The target is the ribosome maturation factor RimM from Bacteroidota.

Target sequence: MENNFTTVGKIGKPHGTSGAFNFSLHFEMASDELPPAFYVNSAKDILPYFPMEVNFKNDTSGFMFFEGIETKEQSAALANASLMIKEADFDKYFIREEEENFDGFEVEDKVLGNLGKVIETTDNTVQTVLSILVNGKEVMFPLVDAFVIKVDYTNQKLFLNLPEGLIEAYTQHNEERDED

Starting minibinder: SEEEELKARRELRMIKEWAFFLMRQFGVEDKELEEKVRAAKNSKEALQVYPEIMKKILEKIRREKQ

Structure prediction before any mutation:
């Protein structure tokens, strides 16, 4: 449950003789700080390791030490292993490469034409949800590949094929859930 | 590849969850539609249920306007 892990990088070959190793990250960092712990899959277990000294060669690679890994033989034993973190910590330390903000993009539906602009983009671990305002009604939908015809980043326009009737349902429905 | 399979499973799950969300949001209770969505094995099958779902939703809205 709370121990779901996600891979963020890879351990490379030993660097020097004192336990450092080369590493690479799969994502840009959200800040200048790495996570306080990485998890590494050994033969039987996923075990925590604590970075001590980190030296970047570029934005996503370099070499580092783990606490307690002090010899070349010890670092070699970790070579080619995945660097993982808890999923709950991902957004604190890394930026999703495919994470996008579509706020302000024009939305063009295949059948209905222009529906207006995205007023909010909401991301979570696995999906993007867009909100658009049509005739004063908020219409929300997930941005799944099946709904997307084309994304024009230059003109900030989304060409979509939304389920027929979706917009009509939202714009003609009394907002019974929006009660107070 | 394994990555491609995971992506396809995530998309299928999102399409199913959105179908259930729409039915719940508009107060449509139809066990046959729910079963059709649940039984879908891929995104294409799940999306093929949507026309009937939207039809039921719009019919409910029209009845409430009368």
């Amino acid at each position: 449950m709370e121990n779901n892990f996600t891979t963020v990088g890879k351990i490379g070959k030993p660097h020097g003789t004192s336990g450092a190793f080369n590493f690479s990250l799969h994502f840009e960092m959200a800040s200048d700080e790495l996570p306080p712990a990485f998890y590494v899959n050994s033969a039987k277990d996923i075990l925590p390791y604590f970075p001590m000294e980190v030296n970047f060669k570029n934005d996503t690679s370099g070499f580092m030490f783990f606490e307690g890994i002090e010899t070349k033989e010890q670092s070699a034993a970790l070579a080619n292993a995945s660097l993982m973190i808890k999923e709950a910590d991902f957004d604190k330390y890394f930026i999703r490469e495919e994470e996008e903000n579509f706020d302000g993009f024009e939305v063009e539906d295949k059948v209905l034409g222009n529906l207006g602009k995205v007023i909010e983009t909401t991301d979570n671990t696995v999906q993007t949800v867009l909100s658009i305002l049509v005739n004063g009604k908020e219409v929300m939908f997930p941005l799944v590949d099946a709904f997307v015809i084309k994304v024009d980043y230059t003109n900030q326009k989304l060409f979509l094929n939304l389920p027929e009737g979706l917009i009509e349902a939202y714009t003609q429905h009394n907002e019974e859930r929006d009660e107070d | 590849s394994e990555e491609e399979e995971l992506k396809a499973r995530r998309e299928l799950r999102m399409i199913k969850e959105w179908a259930f969300f729409l039915m719940r949001q508009f107060g449509v209770e139809d066990k046959e539609l729910e079963e059709k969505v649940r039984a879908a094995k891929n995104s294409k099958e799940a999306l093929q249920v949507y026309p009937e779902i939207m039809k039921k939703i719009l019919e409910k809205i029209r009845r409430e306007k009368q």

All structures and binding effects here are computed, and none has been tested experimentally.

Trial 1 is E3L, at a helix 1 glutamate with no lasting contact with RimM. The predicted effect is neutral, and the parent sequence stays. Leucine does not engage the target either.

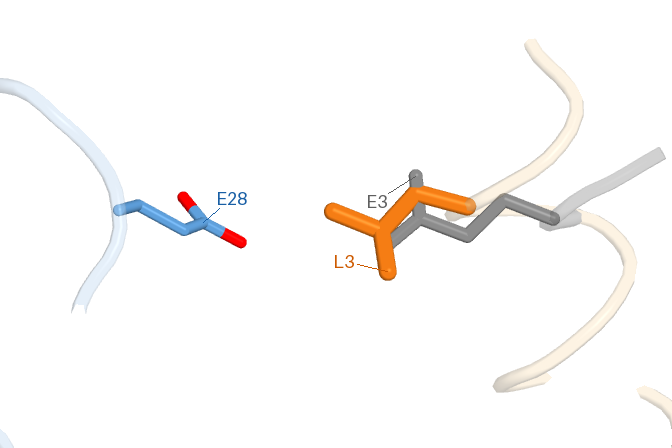
E3L with target Glu28, showing the old side chain in gray, the new one in orange and the target residue in blue. Dashes in these pictures mark polar contacts in a single prediction; the discussion ignores those that don't recur across predictions.

Trial 2 tests R13P/F26Y in helix 1, where binder Arg13 grazes target Val126 and binder Phe26 rests against target Ala169, Tyr170 and His173. The modelled interface deteriorates sharply. The binder sits differently: Pro13 has no steady partner, while Tyr26 meets target Val129 and hydrogen-bonds to the Gln127 backbone. Proline may disrupt the helix, though the added hydroxyl could also matter.

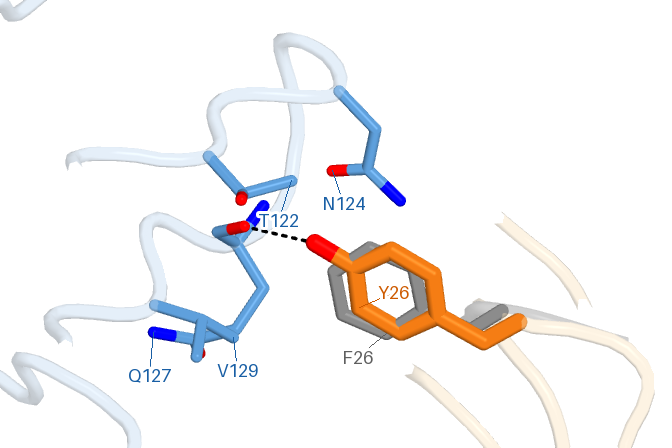
F26Y with target Thr122, Asn124, Gln127 and Val129, the old binder overlaid on the new pose.

Trial 3 is E2S/E11D. Binder Glu2 has no regular partner, while Glu11 lies against target Val144 and Asp145 and hydrogen-bonds to the backbone of Asp145 and Ala146. The pair ranks better and becomes the parent sequence. Ser2 hydrogen-bonds to target Thr60, and Asp11 keeps the Val144 contact and the Asp145 backbone bond. Either mutation could be responsible, and the like-charge encounter with Asp145 persists.

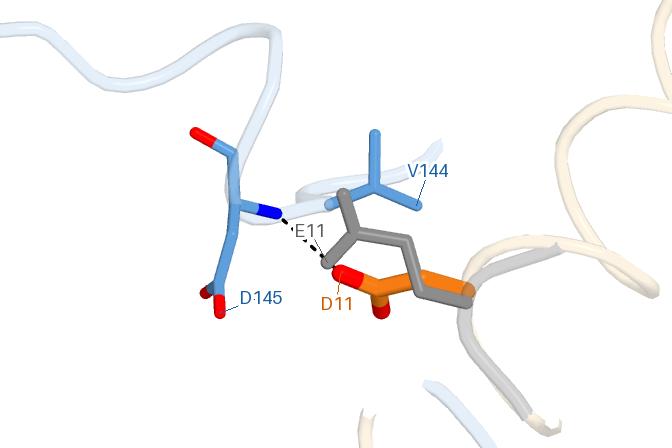
E11D with target Val144 and Asp145, the old binder overlaid on the new pose.

In trial 4, P51Q replaces a helix 3 proline that makes no consistent target contact. The predicted effect is positive, so it is kept. Gln51 only brushes target Glu164, but packing shifts elsewhere, with binder Trp18 trading target Met140 for Phe147. Removing proline plausibly lets the helix settle into a more regular shape.

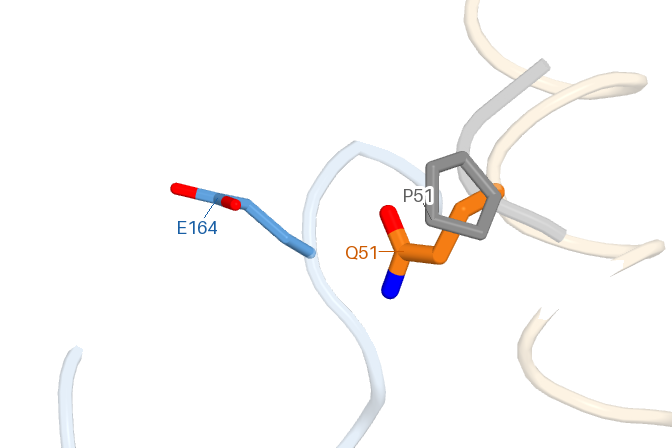
P51Q with target Glu164, the old binder overlaid on the new pose.

Trial 5 makes I61W/K65Y near the end of helix 3. Binder Ile61 nestles against target Ala169, Gln172 and His173, and Lys65 forms a salt bridge with target Glu175. The variant comes out far behind in the prediction and cannot be placed reliably. Tryptophan may be too bulky here, and tyrosine cannot preserve the charge pair.

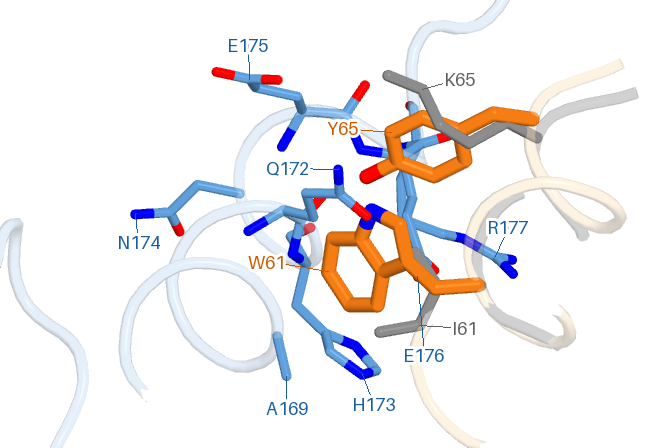
I61W/K65Y overlaid on the earlier pose, with target Ala169, Gln172, His173 and Glu175.

Trial 6, S1E/E64Q, changes residues at opposite ends of the binder, neither steadily touching RimM. It is predicted to be harmless but is not adopted. Glu1 remains unengaged and Gln64 only skims target His173.

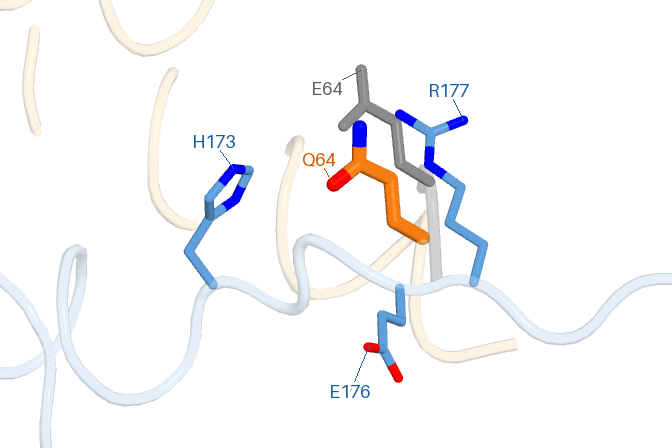
E64Q with target His173, Glu176 and Arg177.

Trial 7 is M14A/K65R. Binder Met14, in helix 1, contacts target Gln127, Thr128, Pro142 and Val144, while Lys65 pairs with target Glu175. The modelled interface improves, and both mutations join the parent sequence. Ala14 still meets Gln127 and Pro142, whereas Arg65 gives up the salt bridge and grazes target Gln172. Binder Leu6 now reaches target Glu28 and Ile95, and binder Arg10 forms a salt bridge with Glu28. The smaller alanine may let helix 1 seat more closely, although its effect is not isolated.

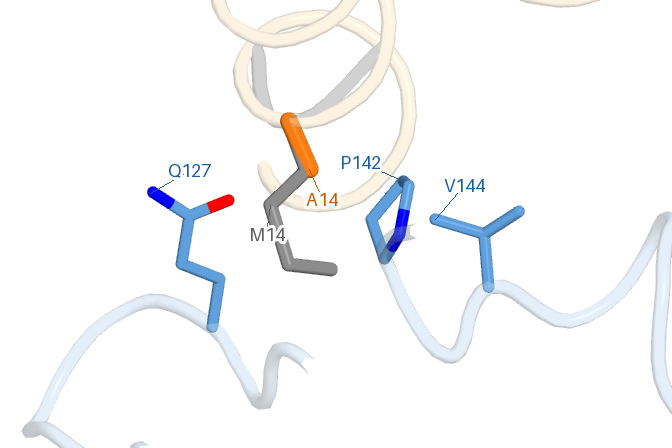
M14A with target Gln127, Pro142 and Val144, the old binder overlaid on the new pose.

Trial 8 brings K7L/F21M to helix 1. Binder Lys7 lies against target Asp145 in a salt bridge, and Phe21 lightly touches target Met140 and Tyr170. The predicted effect is strongly negative, with no dependable binding arrangement. Leucine cannot offset the charge of Asp145, which also lies near binder Asp11, but the methionine may contribute too.

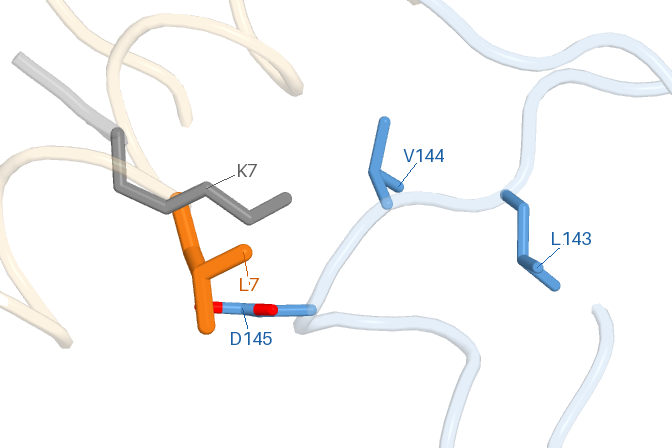
K7L overlaid on the earlier pose, with target Leu143, Val144 and Asp145.

Trial 9 is R10M/W18M. Binder Arg10 pairs with target Glu28 and hydrogen-bonds to the Thr125 backbone. Binder Trp18 sits among target Phe141, Pro142, Phe147, Pro163 and Leu166, with a hydrogen bond to the Met140 backbone. This variant ranks far worse, and its placement is uncertain. Methionine supplies neither a charge nor a broad aromatic face, and either loss could explain the result.

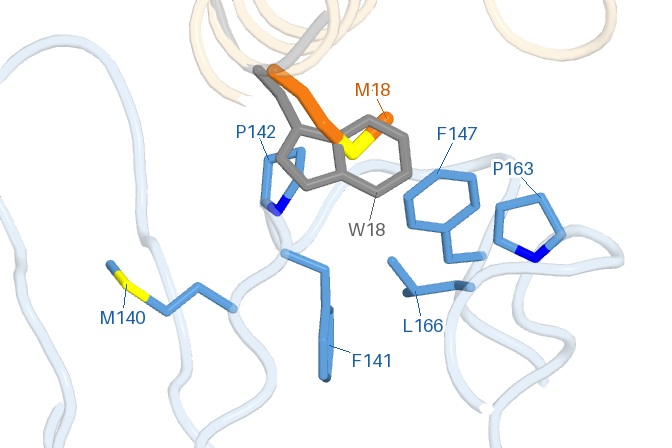
W18M overlaid on the earlier pose, with target Met140, Phe141, Pro142, Phe147, Pro163 and Leu166.

In trial 10, R9N replaces a helix 1 arginine that pairs with target Asp59. The ranking hardly moves, and the parent sequence stands. Asn9 finds no lasting partner, and binder Leu6 and Arg10 lose packing around target Glu28, suggesting that these contacts are dispensable.

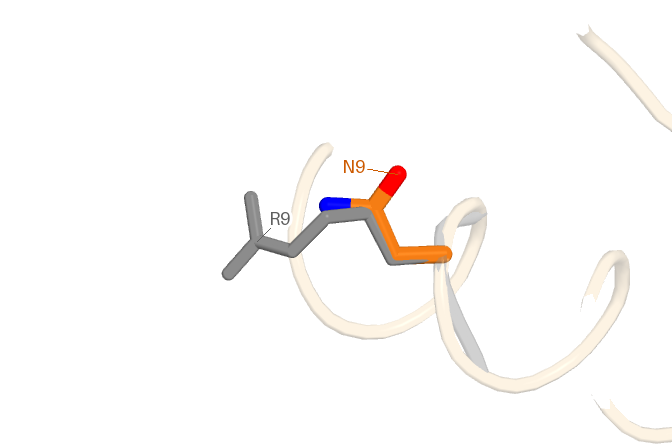
R9N, the old binder overlaid on the new pose, with no target residue near enough to draw.

Trial 11 combines R9K/Y50V. Binder Arg9 has its bridge to target Asp59, while Tyr50, in helix 3, rests on target Pro163 and hydrogen-bonds to the backbone of Glu164 and Leu166. The pair comes out level in the prediction and is not kept. Lys9 loses the bridge, and Val50 retains only the Pro163 contact. Binder Met54 gains packing against target Leu166, which may compensate.

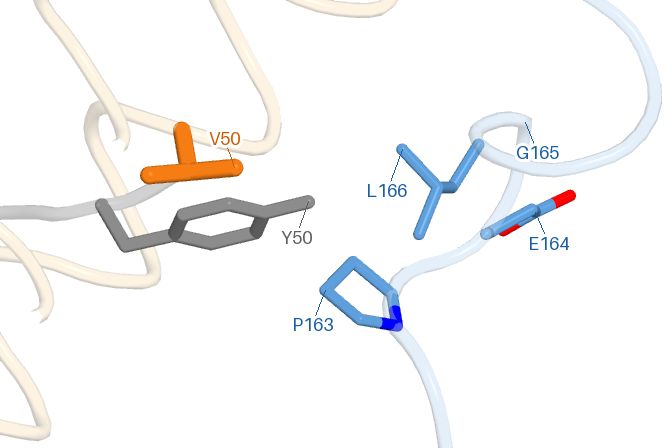
Y50V with target Pro163, Glu164, Gly165 and Leu166.

Trial 12 is F21M/L47P. Binder Phe21 grazes target Met140 and Tyr170, and Leu47, in helix 3, leans on target Phe147. The combination is predicted to be very harmful. Met21 keeps the same light contacts, but Pro47 loses Phe147. A proline-distorted helix is a likely cause, yet F21M also appears in trial 8 and cannot be cleared.

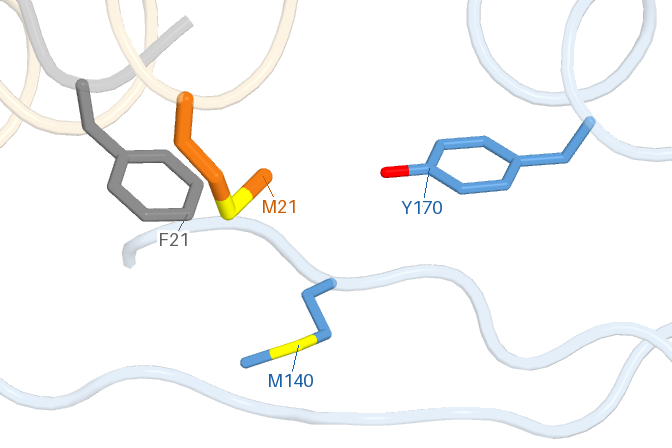
F21M with target Met140 and Tyr170.

Trial 13, R9W, again changes the arginine paired with target Asp59. The modelled interface is about as good as before, so arginine stays. Trp9 makes no sustained contact, which, as with asparagine and lysine, suggests that this salt bridge adds little.

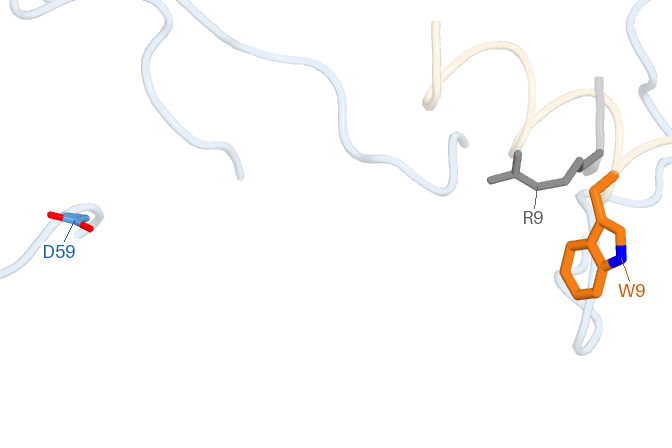
R9W with target Asp59.

Trial 14 tests D11H/I15T. Both helix 1 residues touch target Val144, and Asp11 also hydrogen-bonds to the target's Asp145 backbone. The variant falls far behind in the prediction, and no convincing complex emerges. Histidine may fit the backbone site poorly, while threonine offers Val144 less hydrophobic surface. Their effects cannot be separated.

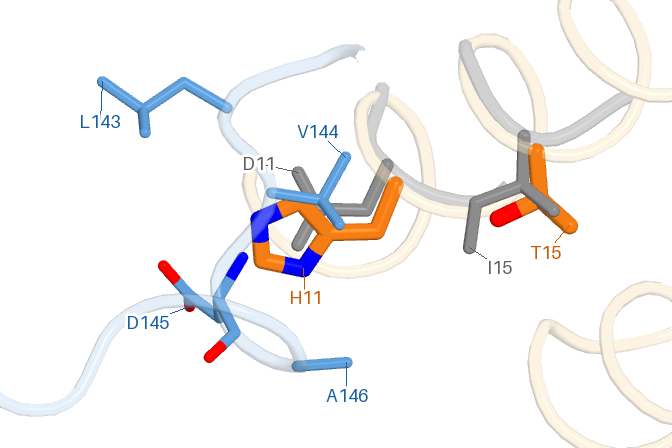
D11H/I15T overlaid on the earlier pose, with target Leu143, Val144, Asp145 and Ala146.

In trial 15, W18F changes the tryptophan that occupies the target's hydrophobic patch and bonds to its Met140 backbone. The mutation is predicted to be harmless, though it is not carried forward. Phe18 loses that bond and target Pro163 but keeps Phe141, Pro142, Phe147 and Leu166. Aromatic packing therefore seems more important than the hydrogen bond.

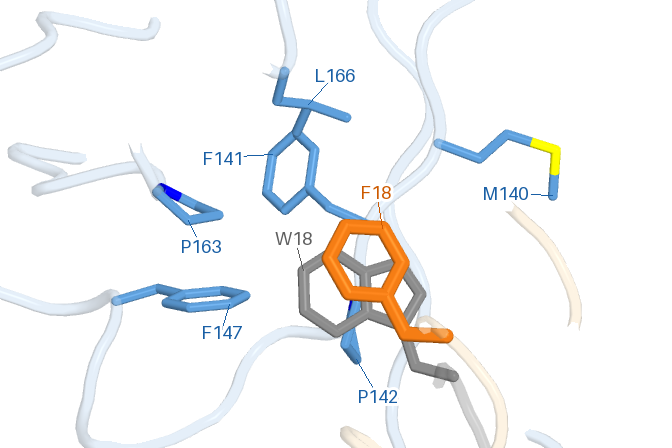
W18F with target Met140, Phe141, Pro142, Phe147, Pro163 and Leu166.

Trial 16 is R65N, at an arginine that just reaches target Gln172. It ranks about the same, leaving the parent sequence unchanged. Asn65 hydrogen-bonds to the Gln172 backbone, but such a peripheral bond probably gains little over bonding to water.

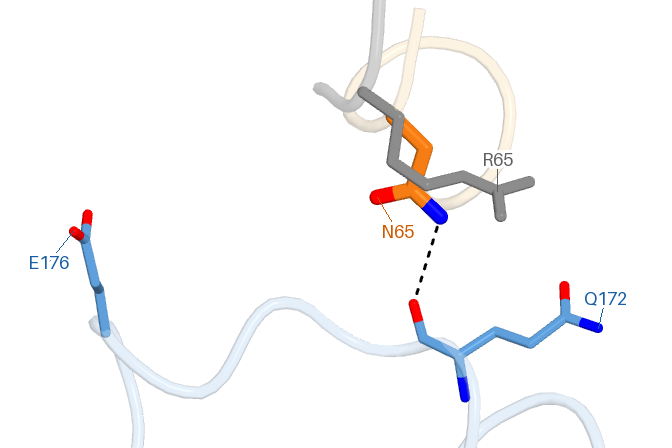
R65N with target Gln172 and Glu176.

The best design is the one from trial 7, which carries E2S/E11D/M14A/P51Q/K65R and ranks far better than the start, with a confidently predicted interface.

Final sequence: SSEEELKARRDLRAIKEWAFFLMRQFGVEDKELEEKVRAAKNSKEALQVYQEIMKKILEKIRRERQ

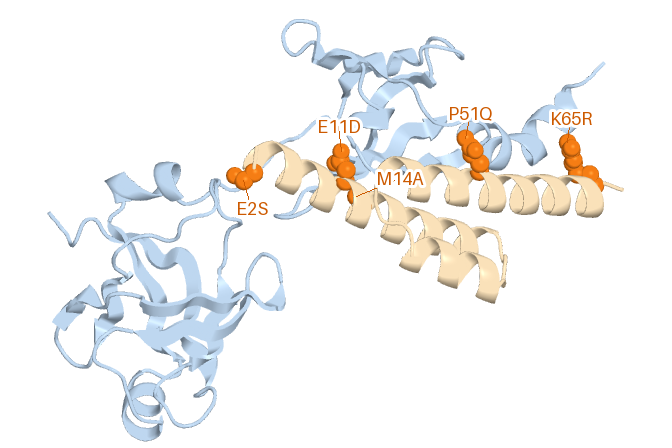
The final complex, with the target pale blue, the binder pale orange and side chains that differ from the start as orange spheres.

The predictions favor a binder that covers RimM's hydrophobic surface with helices 1 and 3. In helix 1, that means tryptophan or phenylalanine at 18 against target Phe141, Pro142, Phe147 and Leu166, probably helped by a small residue at 14. Binder Ile15 covers target Val144, and binder Leu22 and Phe26 cover target Tyr170. In helix 3, nonpolar side chains at 47, 50, 54, 58 and 61 meet target Phe147 and the stretch from Pro163 to His173, although 22, 54 and 58 are never varied.

Among polar residues, binder Lys7 and Asp11 beside target Asp145 look worth keeping, as may Arg10, though the evidence comes from paired mutations. Positions 3, 9 and 65 appear tolerant. The predictions argue against proline within either contacting helix and, more tentatively, against extra bulk at 61, a polar residue at 15, or methionine in place of the rings at 18 and 21.